Nanobody design against a YCII-related domain-containing protein

How can a nanobody grip a surface where charged side chains lie among greasy ones, and helices border an exposed strand? Charges pulled out of water need partners, while nonpolar groups need a close fit. The target posing this problem is a YCII-related domain-containing protein from Ignavibacteriota. Every structure here is a prediction, and each verdict on binding comes from those models, never from measurement.

Target sequence: MHFIIIARDFKDEKALERRMAARTEHLKNADKLREEGKLVYAAALLNEEGKMAGSIMAVNFDSEAELNETWIKNEPYVLGKVWETVEINKAAPAPVTQDRK

Starting nanobody: QVQLQESGGGLVQAGGSLRLSCAASGSIENVYAMGWYRQAPGKQRELVAHSAKNKPPEYADSVKGRFTISRDNAKNTVYLQMNSLKPEDTAVYYCNAFGSDDSSRWRTYWGQGTQVTVSS

A model of the two together, with the target as the first chain:
Amino acid sequence: MHFIIIARDFKDEKALERRMAARTEHLKNADKLREEGKLVYAAALLNEEGKMAGSIMAVNFDSEAELNETWIKNEPYVLGKVWETVEINKAAPAPVTQDRK
Amino acid sequence: QVQLQESGGGLVQAGGSLRLSCAASGSIENVYAMGWYRQAPGKQRELVAHSAKNKPPEYADSVKGRFTISRDNAKNTVYLQMNSLKPEDTAVYYCNAFGSDDSSRWRTYWGQGTQVTVSS
Repeated sequence: MHFIIIARDFKDEKALERRMAARTEHLKNADKLREEGKLVYAAALLNEEGKMAGSIMAVNFDSEAELNETWIKNEPYVLGKVWETVEINKAAPAPVTQDRK
Repeated sequence: QVQLQESGGGLVQAGGSLRLSCAASGSIENVYAMGWYRQAPGKQRELVAHSAKNKPPEYADSVKGRFTISRDNAKNTVYLQMNSLKPEDTAVYYCNAFGSDDSSRWRTYWGQGTQVTVSS
């Protein structure tokens, strides 16, 4: 099942510092999801100053319950208080974004 | 609507104890983490203690060994036991929670704060 995750960082003066502190572990977790076939796409969302202020991730999990129980609660940006909000949206990939082999 | 209600603040002499409580109420389906922050006059809000489901508690260095966070998950309530209080612990203490109201949106919620004043 395909999901689009939209997360927004906290807006306090230390938010970017916390993001940088958690980033190595976040990228390790993303690499693991990629190796498991669960991560399709990820990007940092930038604010008007070009600084990281959120995240978008396209992921595959068997259910929303699995995603909530196995990923979101262990996500370094959740544990590190980087993300203030996380939206989880069920999604259907458009054919143009799929492998054309 | 989700509301967080702090209680248990007040005036206490140095060396004394207080216990803060914070209950989450309203349309909240899932509470993953709850914590306590404090803000003294002229200072930025700082983490005091944090409890996430299935993770060890996290504490600021300045309160380690003196403060204990605990939760009652059935009541969506978090507690902060504050022992050996010092004048520098004087601040407004804020509860927060990271939770979901419909399983598709996780948010951080904040309480209104409770004053703790430690006199020497």

Residues are numbered sequentially along each chain, without an antibody numbering scheme. Mutations are always in the nanobody, and each trial is compared with the baseline, the best design so far. The first baseline is the starting nanobody, which has no reliably modelled position on the target.

1. What does T108V, in CDR3, do? Predicted affinity stays about level. Valine replaces threonine's hydroxyl with a methyl at similar size, and the nanobody still finds no dependable placement. The baseline is unchanged.

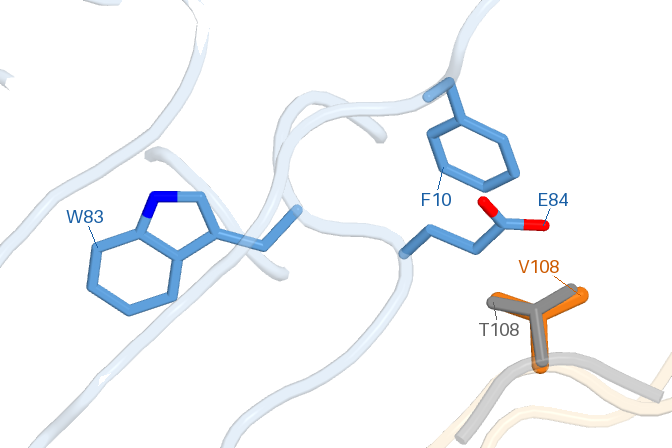
T108V near target F10, W83 and E84, with the old side chain gray, the new one orange and target residues blue, as in all close-ups. Dashes in these pictures mark polar contacts in a single prediction; a bond that most other predictions lack is treated as absent in the text.

2. What about T108W at the same position? The nanobody is predicted to bind far more tightly, and this becomes the baseline. A defined complex appears, with W108 against target F10, V78 and K81. It hydrogen-bonds to the target's V78 backbone and pairs main chains with E84. The broad indole probably supplies an anchor that valine cannot.

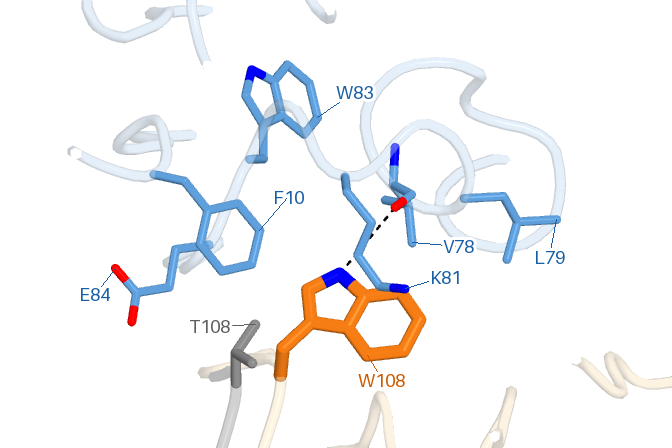
T108W with target F10, V78, L79, K81, W83 and E84.

3. How does Y32H in CDR1 fare? The modelled interface is about as good as before, and the baseline stays. Histidine keeps tyrosine's contact with target K73 and the hydrogen bond to its backbone, but no longer reaches L79. New contacts, from nanobody K55 to target N74 and nanobody W106 to target K73, may compensate.

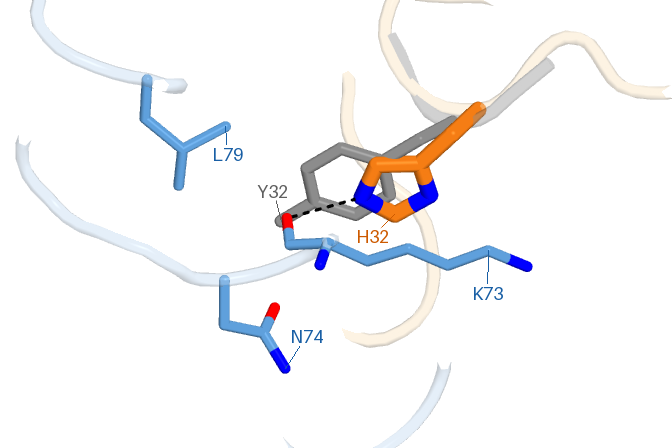
Y32H with target K73, N74 and L79.

4. What follows from N30D + Y32F + K55H + R105T? Predicted affinity rises, and all four mutations enter the baseline. In CDR1, previously idle position 30 forms a salt bridge with target K73, despite lying near the like charge of E69. F32 gives up a hydrogen bond but touches target V78 as well as K73 and L79. In CDR2, H55 keeps contact with target L79 and adds hydrogen bonds to N74 and the K73 backbone. Position 105 remains peripheral. These changes plausibly suit a lysine flanked by nonpolar residues, but none can be credited alone.

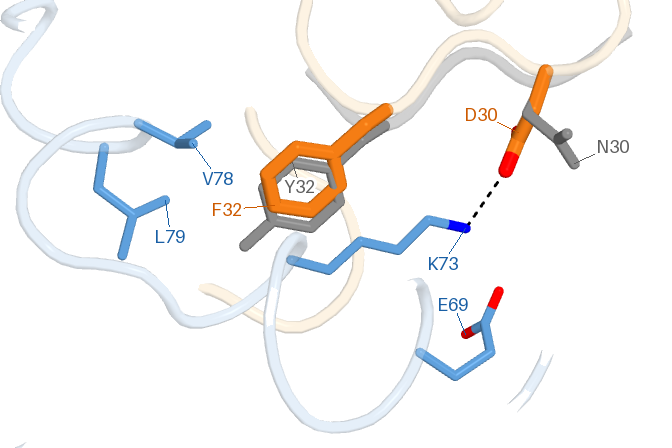
Y32F and N30D with target E69, K73, V78 and L79.

5. Does A52E + S104N + T105Y + R107K change things? The modelled interface deteriorates sharply, and the set is dropped. In CDR3, N104 gains a hydrogen bond to target N68 but loses serine's bond to E64 and the backbone pairing with I88. Y105 rests against target T85 and E87, K107 stays on T85, and E52 puts a charge near greasy L79. The lost strand pairing is one possible cause.

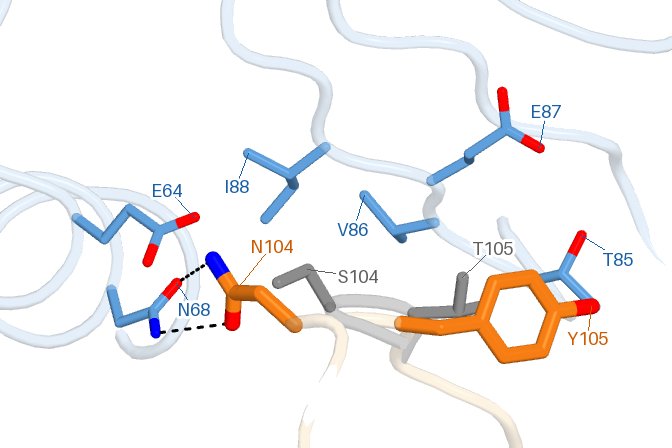
S104N and T105Y with target E64, N68, T85, V86, E87 and I88.

6. What is the effect of D30E? Predicted binding hardly moves, so D30 stays. Glutamate makes the same salt bridge to target K73 and is likewise near E69, suggesting that either acid's length will serve.

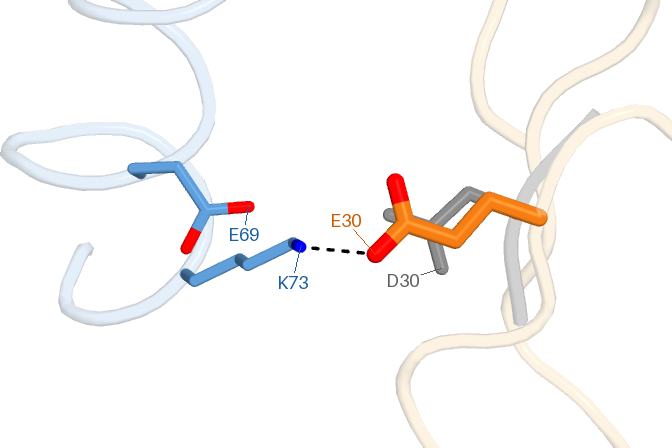
D30E with target E69 and K73.

7. How does H55Y compare? It is predicted to bind more weakly, and H55 is kept. Tyrosine preserves the hydrogen bonds to target K73 and N74 but fits less snugly against N74. Nanobody F32 also loses target V78, and nanobody H50 loses target K81, so the larger ring may shift its neighbours.

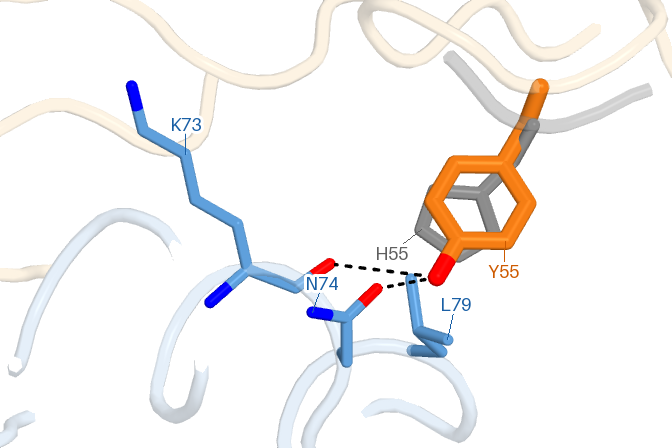
H55Y with target K73, N74 and L79.

8. What happens with D30Y + F32L + S104A + W106R? Predicted affinity falls steeply, leaving the baseline as it is. Y30 cannot keep the salt bridge to target K73, L32 loses V78 and L79, and A104 has no hydroxyl for E64. R106 forms a salt bridge with target E64 but abandons tryptophan's nonpolar contact with N68, I72 and K73. The new ion pair apparently cannot repay the combined losses.

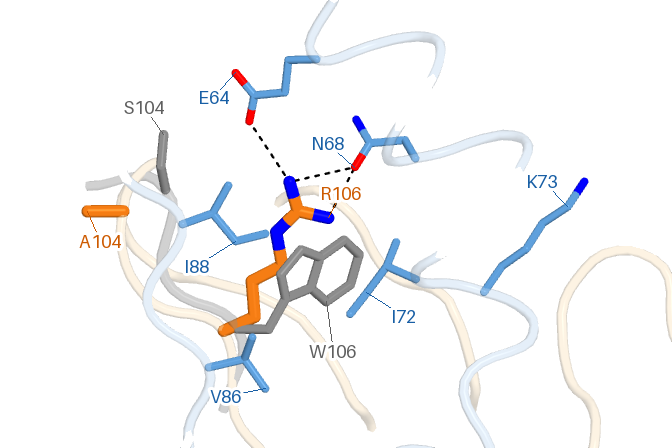
W106R and S104A with target E64, N68, I72, K73, V86 and I88.

9. And F32Y + A52N + N96S + F98R? This variant is predicted to bind far more weakly and is discarded. It has no trustworthy placement, so its contacts cannot be read. In the baseline, F32 and CDR3's F98 both touch target V78, while A52 and N96 only skim the target. Arginine may suit that nonpolar spot poorly, though it is not tested alone.

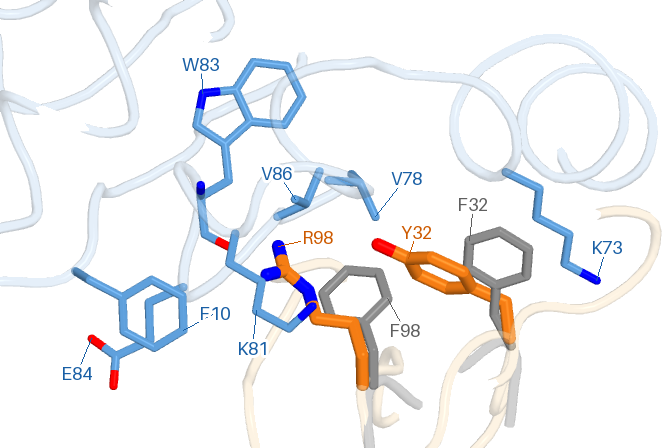
F32Y and F98R, laid onto the earlier design's pose, with target F10, K73, V78, K81, W83, E84 and V86.

10. What does W106I do by itself? The modelled interface deteriorates greatly, so W106 remains. Isoleucine retains the backbone pairing with target V86 and touches I88, but loses the hydrogen bond to N68 and the contact with N68, I72 and K73. Being hydrophobic seems insufficient here, as tryptophan also offers a broad face against the helix and a donor NH.

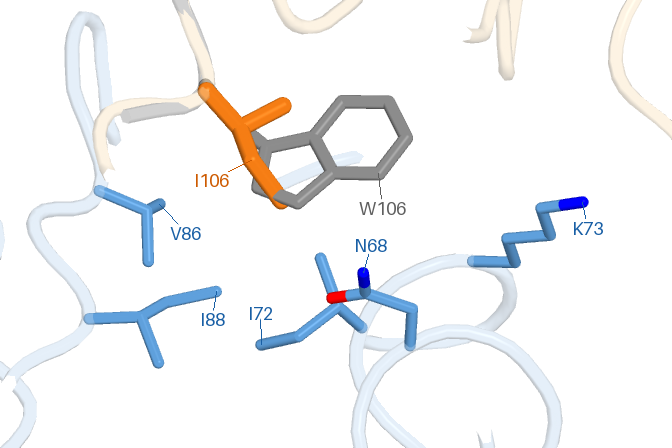
W106I with target N68, I72, K73, V86 and I88.

11. What comes of E29R + W108T? The nanobody is predicted to bind more tightly, and both mutations join the baseline. CDR1 position 29, previously without a steady partner, forms a salt bridge with target E64. T108 gives up tryptophan's contact with target K81 but still touches F10 and hydrogen-bonds to the E84 backbone. Nanobody L47 and E58 now engage that lysine, the latter through a salt bridge. Neither mutation is isolated, but the indole appears dispensable once the interface has other support.

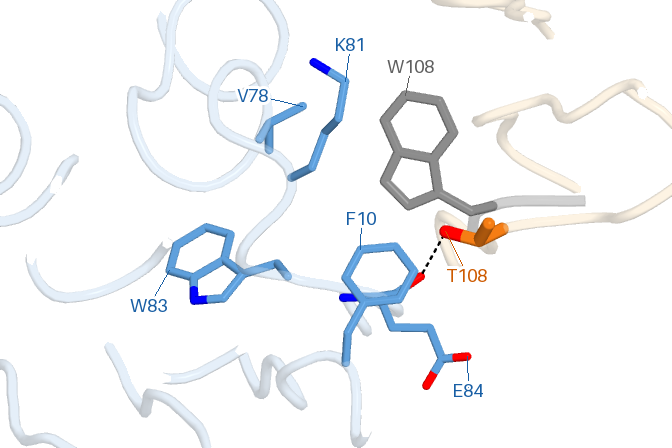
W108T with target F10, V78, K81, W83 and E84.

12. How does F32M fare? Predicted affinity falls, and F32 is retained. Methionine touches target K73 but not V78 or L79, and nanobody R29 loses its salt bridge to target E64. A flexible chain probably spans this patch less well than a flat ring.

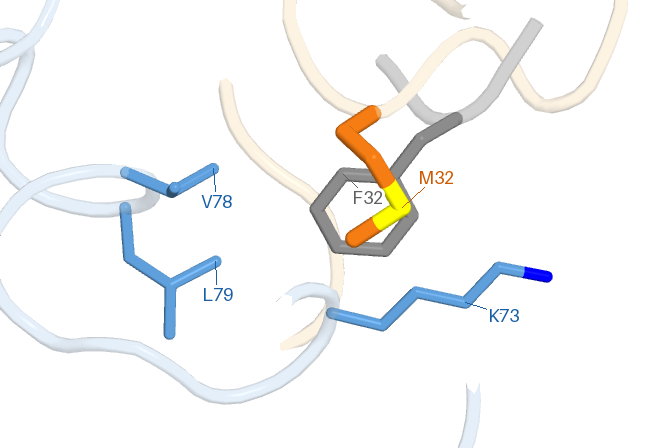
F32M with target K73, V78 and L79.

13. What about F32G + A52I + H55L + T108L? Much weaker binding is predicted, and none is adopted. G32 has no side chain to cover target V78 and L79, and L55 loses both L79 and the hydrogen bond to the K73 backbone. I52 does reach target L79, and L108 touches F10 and K81, but the bonds to E84 disappear. The added nonpolar contacts seem a poor exchange.

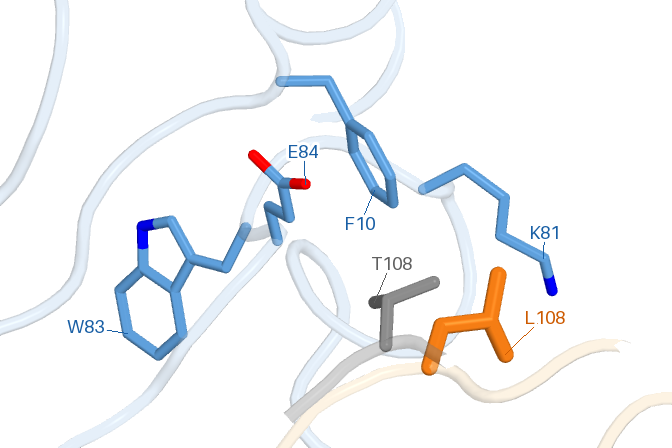
T108L with target F10, K81, W83 and E84.

14. Where does R29H + D30T + T105S + T108I lead? Predicted affinity drops a long way, so the baseline holds. No convincing complex emerges. The set removes the charges that pair with target E64 and K73, along with the hydroxyl beside E84, and any of these losses could contribute.

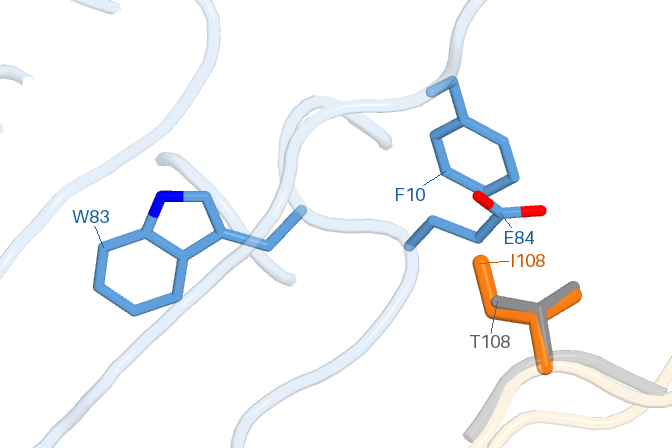
T108I, laid onto the earlier design's pose, with target F10, W83 and E84.

15. What is the result of F32Q + F98M? The modelled interface deteriorates, and both phenylalanines stay. Q32 keeps target K73 and V78 but loses L79, while M98 still touches V78. Nanobody R29 also parts from target E64. Flexible chains may fill this region less well than rings, though their separate effects are unknown.

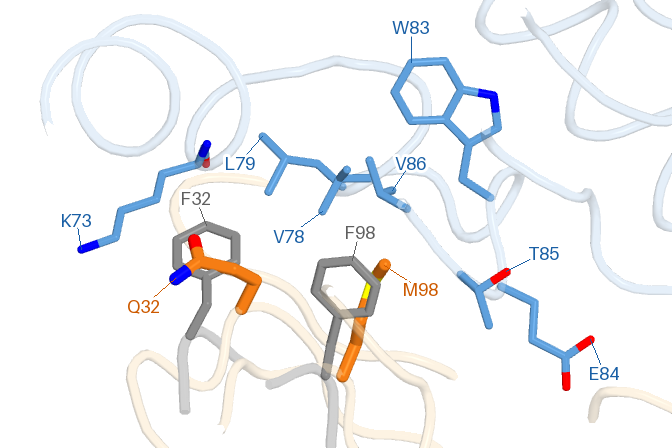
F32Q and F98M with target K73, V78, L79, W83, E84, T85 and V86.

16. How does F32I + S104T + T105S + T108I perform? It is predicted to bind much more weakly and is set aside. I32 trades target L79 for I72, and S105 remains marginal. T104 and I108 keep their backbone pairing with the target strand but lose the additional hydrogen bonds to E64 and E84, respectively. Strand pairing alone appears unable to sustain the fit.

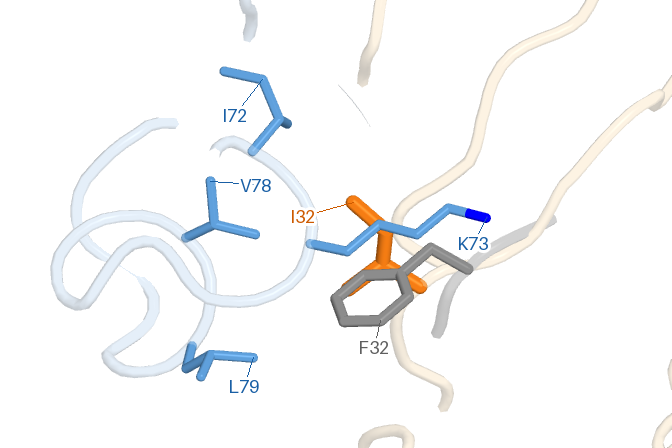
F32I with target I72, K73, V78 and L79.

17. What does R29Y + F32Y bring? Predicted affinity falls, and the baseline is unchanged. Y29 only brushes target N68 and E69, with no salt bridge to E64. Y32 keeps phenylalanine's contacts and hydrogen-bonds to the target's K73 backbone, but nanobody H55 loses its own bond there. The hydroxyl may simply displace an existing partner.

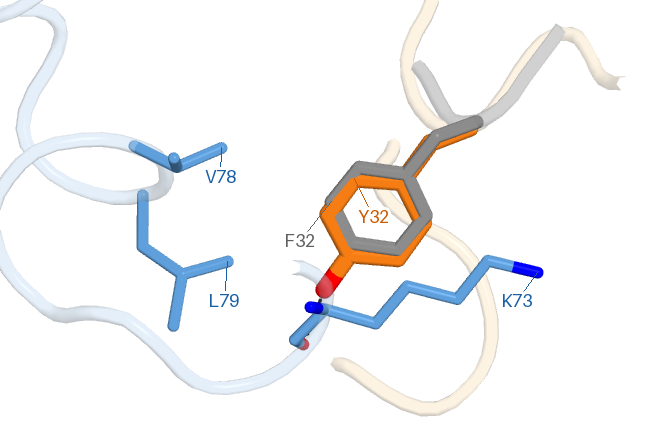
F32Y with target K73, V78 and L79.

18. What happens with S104K + W106H? Predicted binding is far weaker, and the pair is rejected. The nanobody cannot be placed with confidence. In the baseline, S104 bonds to target E64 and W106 spans N68, I72, K73 and V86. A smaller ring failing there would agree with trial 10, though the long lysine could also interfere.

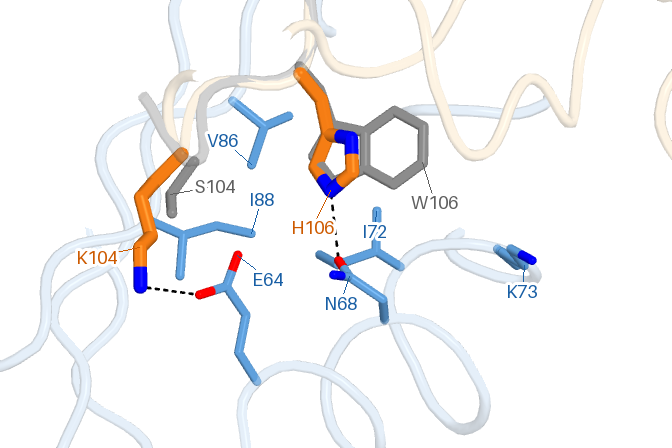
W106H and S104K with target E64, N68, I72, K73, V86 and I88.

19. What does T108Y do? Predicted affinity is essentially unchanged, and T108 stays. Tyrosine lies against target F10 and E84 but loses the hydrogen bonds to E84, and nanobody R29 loses its salt bridge to target E64. Ring contact may offset these losses, although the contacts do not settle why the result is even.

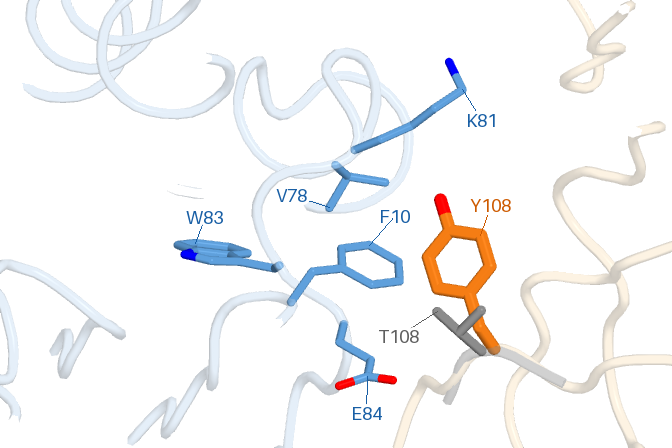
T108Y with target F10, V78, K81, W83 and E84.

The best design is the baseline from trial 11, carrying E29R + N30D + Y32F + K55H + R105T, with threonine restored at 108. Its interface is confidently modelled, and it is predicted to bind far more tightly than the starting nanobody.

Final nanobody: QVQLQESGGGLVQAGGSLRLSCAASGSIRDVFAMGWYRQAPGKQRELVAHSAKNHPPEYADSVKGRFTISRDNAKNTVYLQMNSLKPEDTAVYYCNAFGSDDSSTWRTYWGQGTQVTVSS

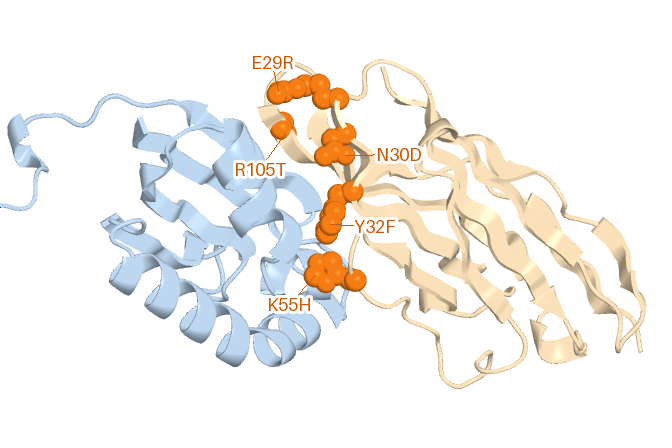
The whole final complex, with the target pale blue, the nanobody pale orange and side chains that differ from the start as orange spheres.

What does this target want from a binder? The predictions favor a CDR3 whose positions 104, 106 and 108 pair with the target's backbone at I88, V86 and E84. Tryptophan at 106 has the clearest support, covering the neighbouring helix and hydrogen-bonding to target N68. Serine at 104 supplies a small donor for target E64. Position 108 depends on context: tryptophan establishes the first defined complex, while threonine or tyrosine serves later.

Around target K73, V78 and L79, the models favor phenylalanine at 32 and 98 and histidine at 55. They also favor complementary charges, with an acid at 30 for target K73, E58 for target K81, and arginine at 29 for target E64, though that last bridge comes and goes. Nanobody L47 and H50 flank target K81, and Q44 bonds to target E13.

The substitutions to avoid, on the evidence of single mutations, are isoleucine at 106, methionine at 32 and tyrosine at 55. Grouped mutations also caution against replacing S104, putting a charge at 98, or removing the charges at 29 and 30.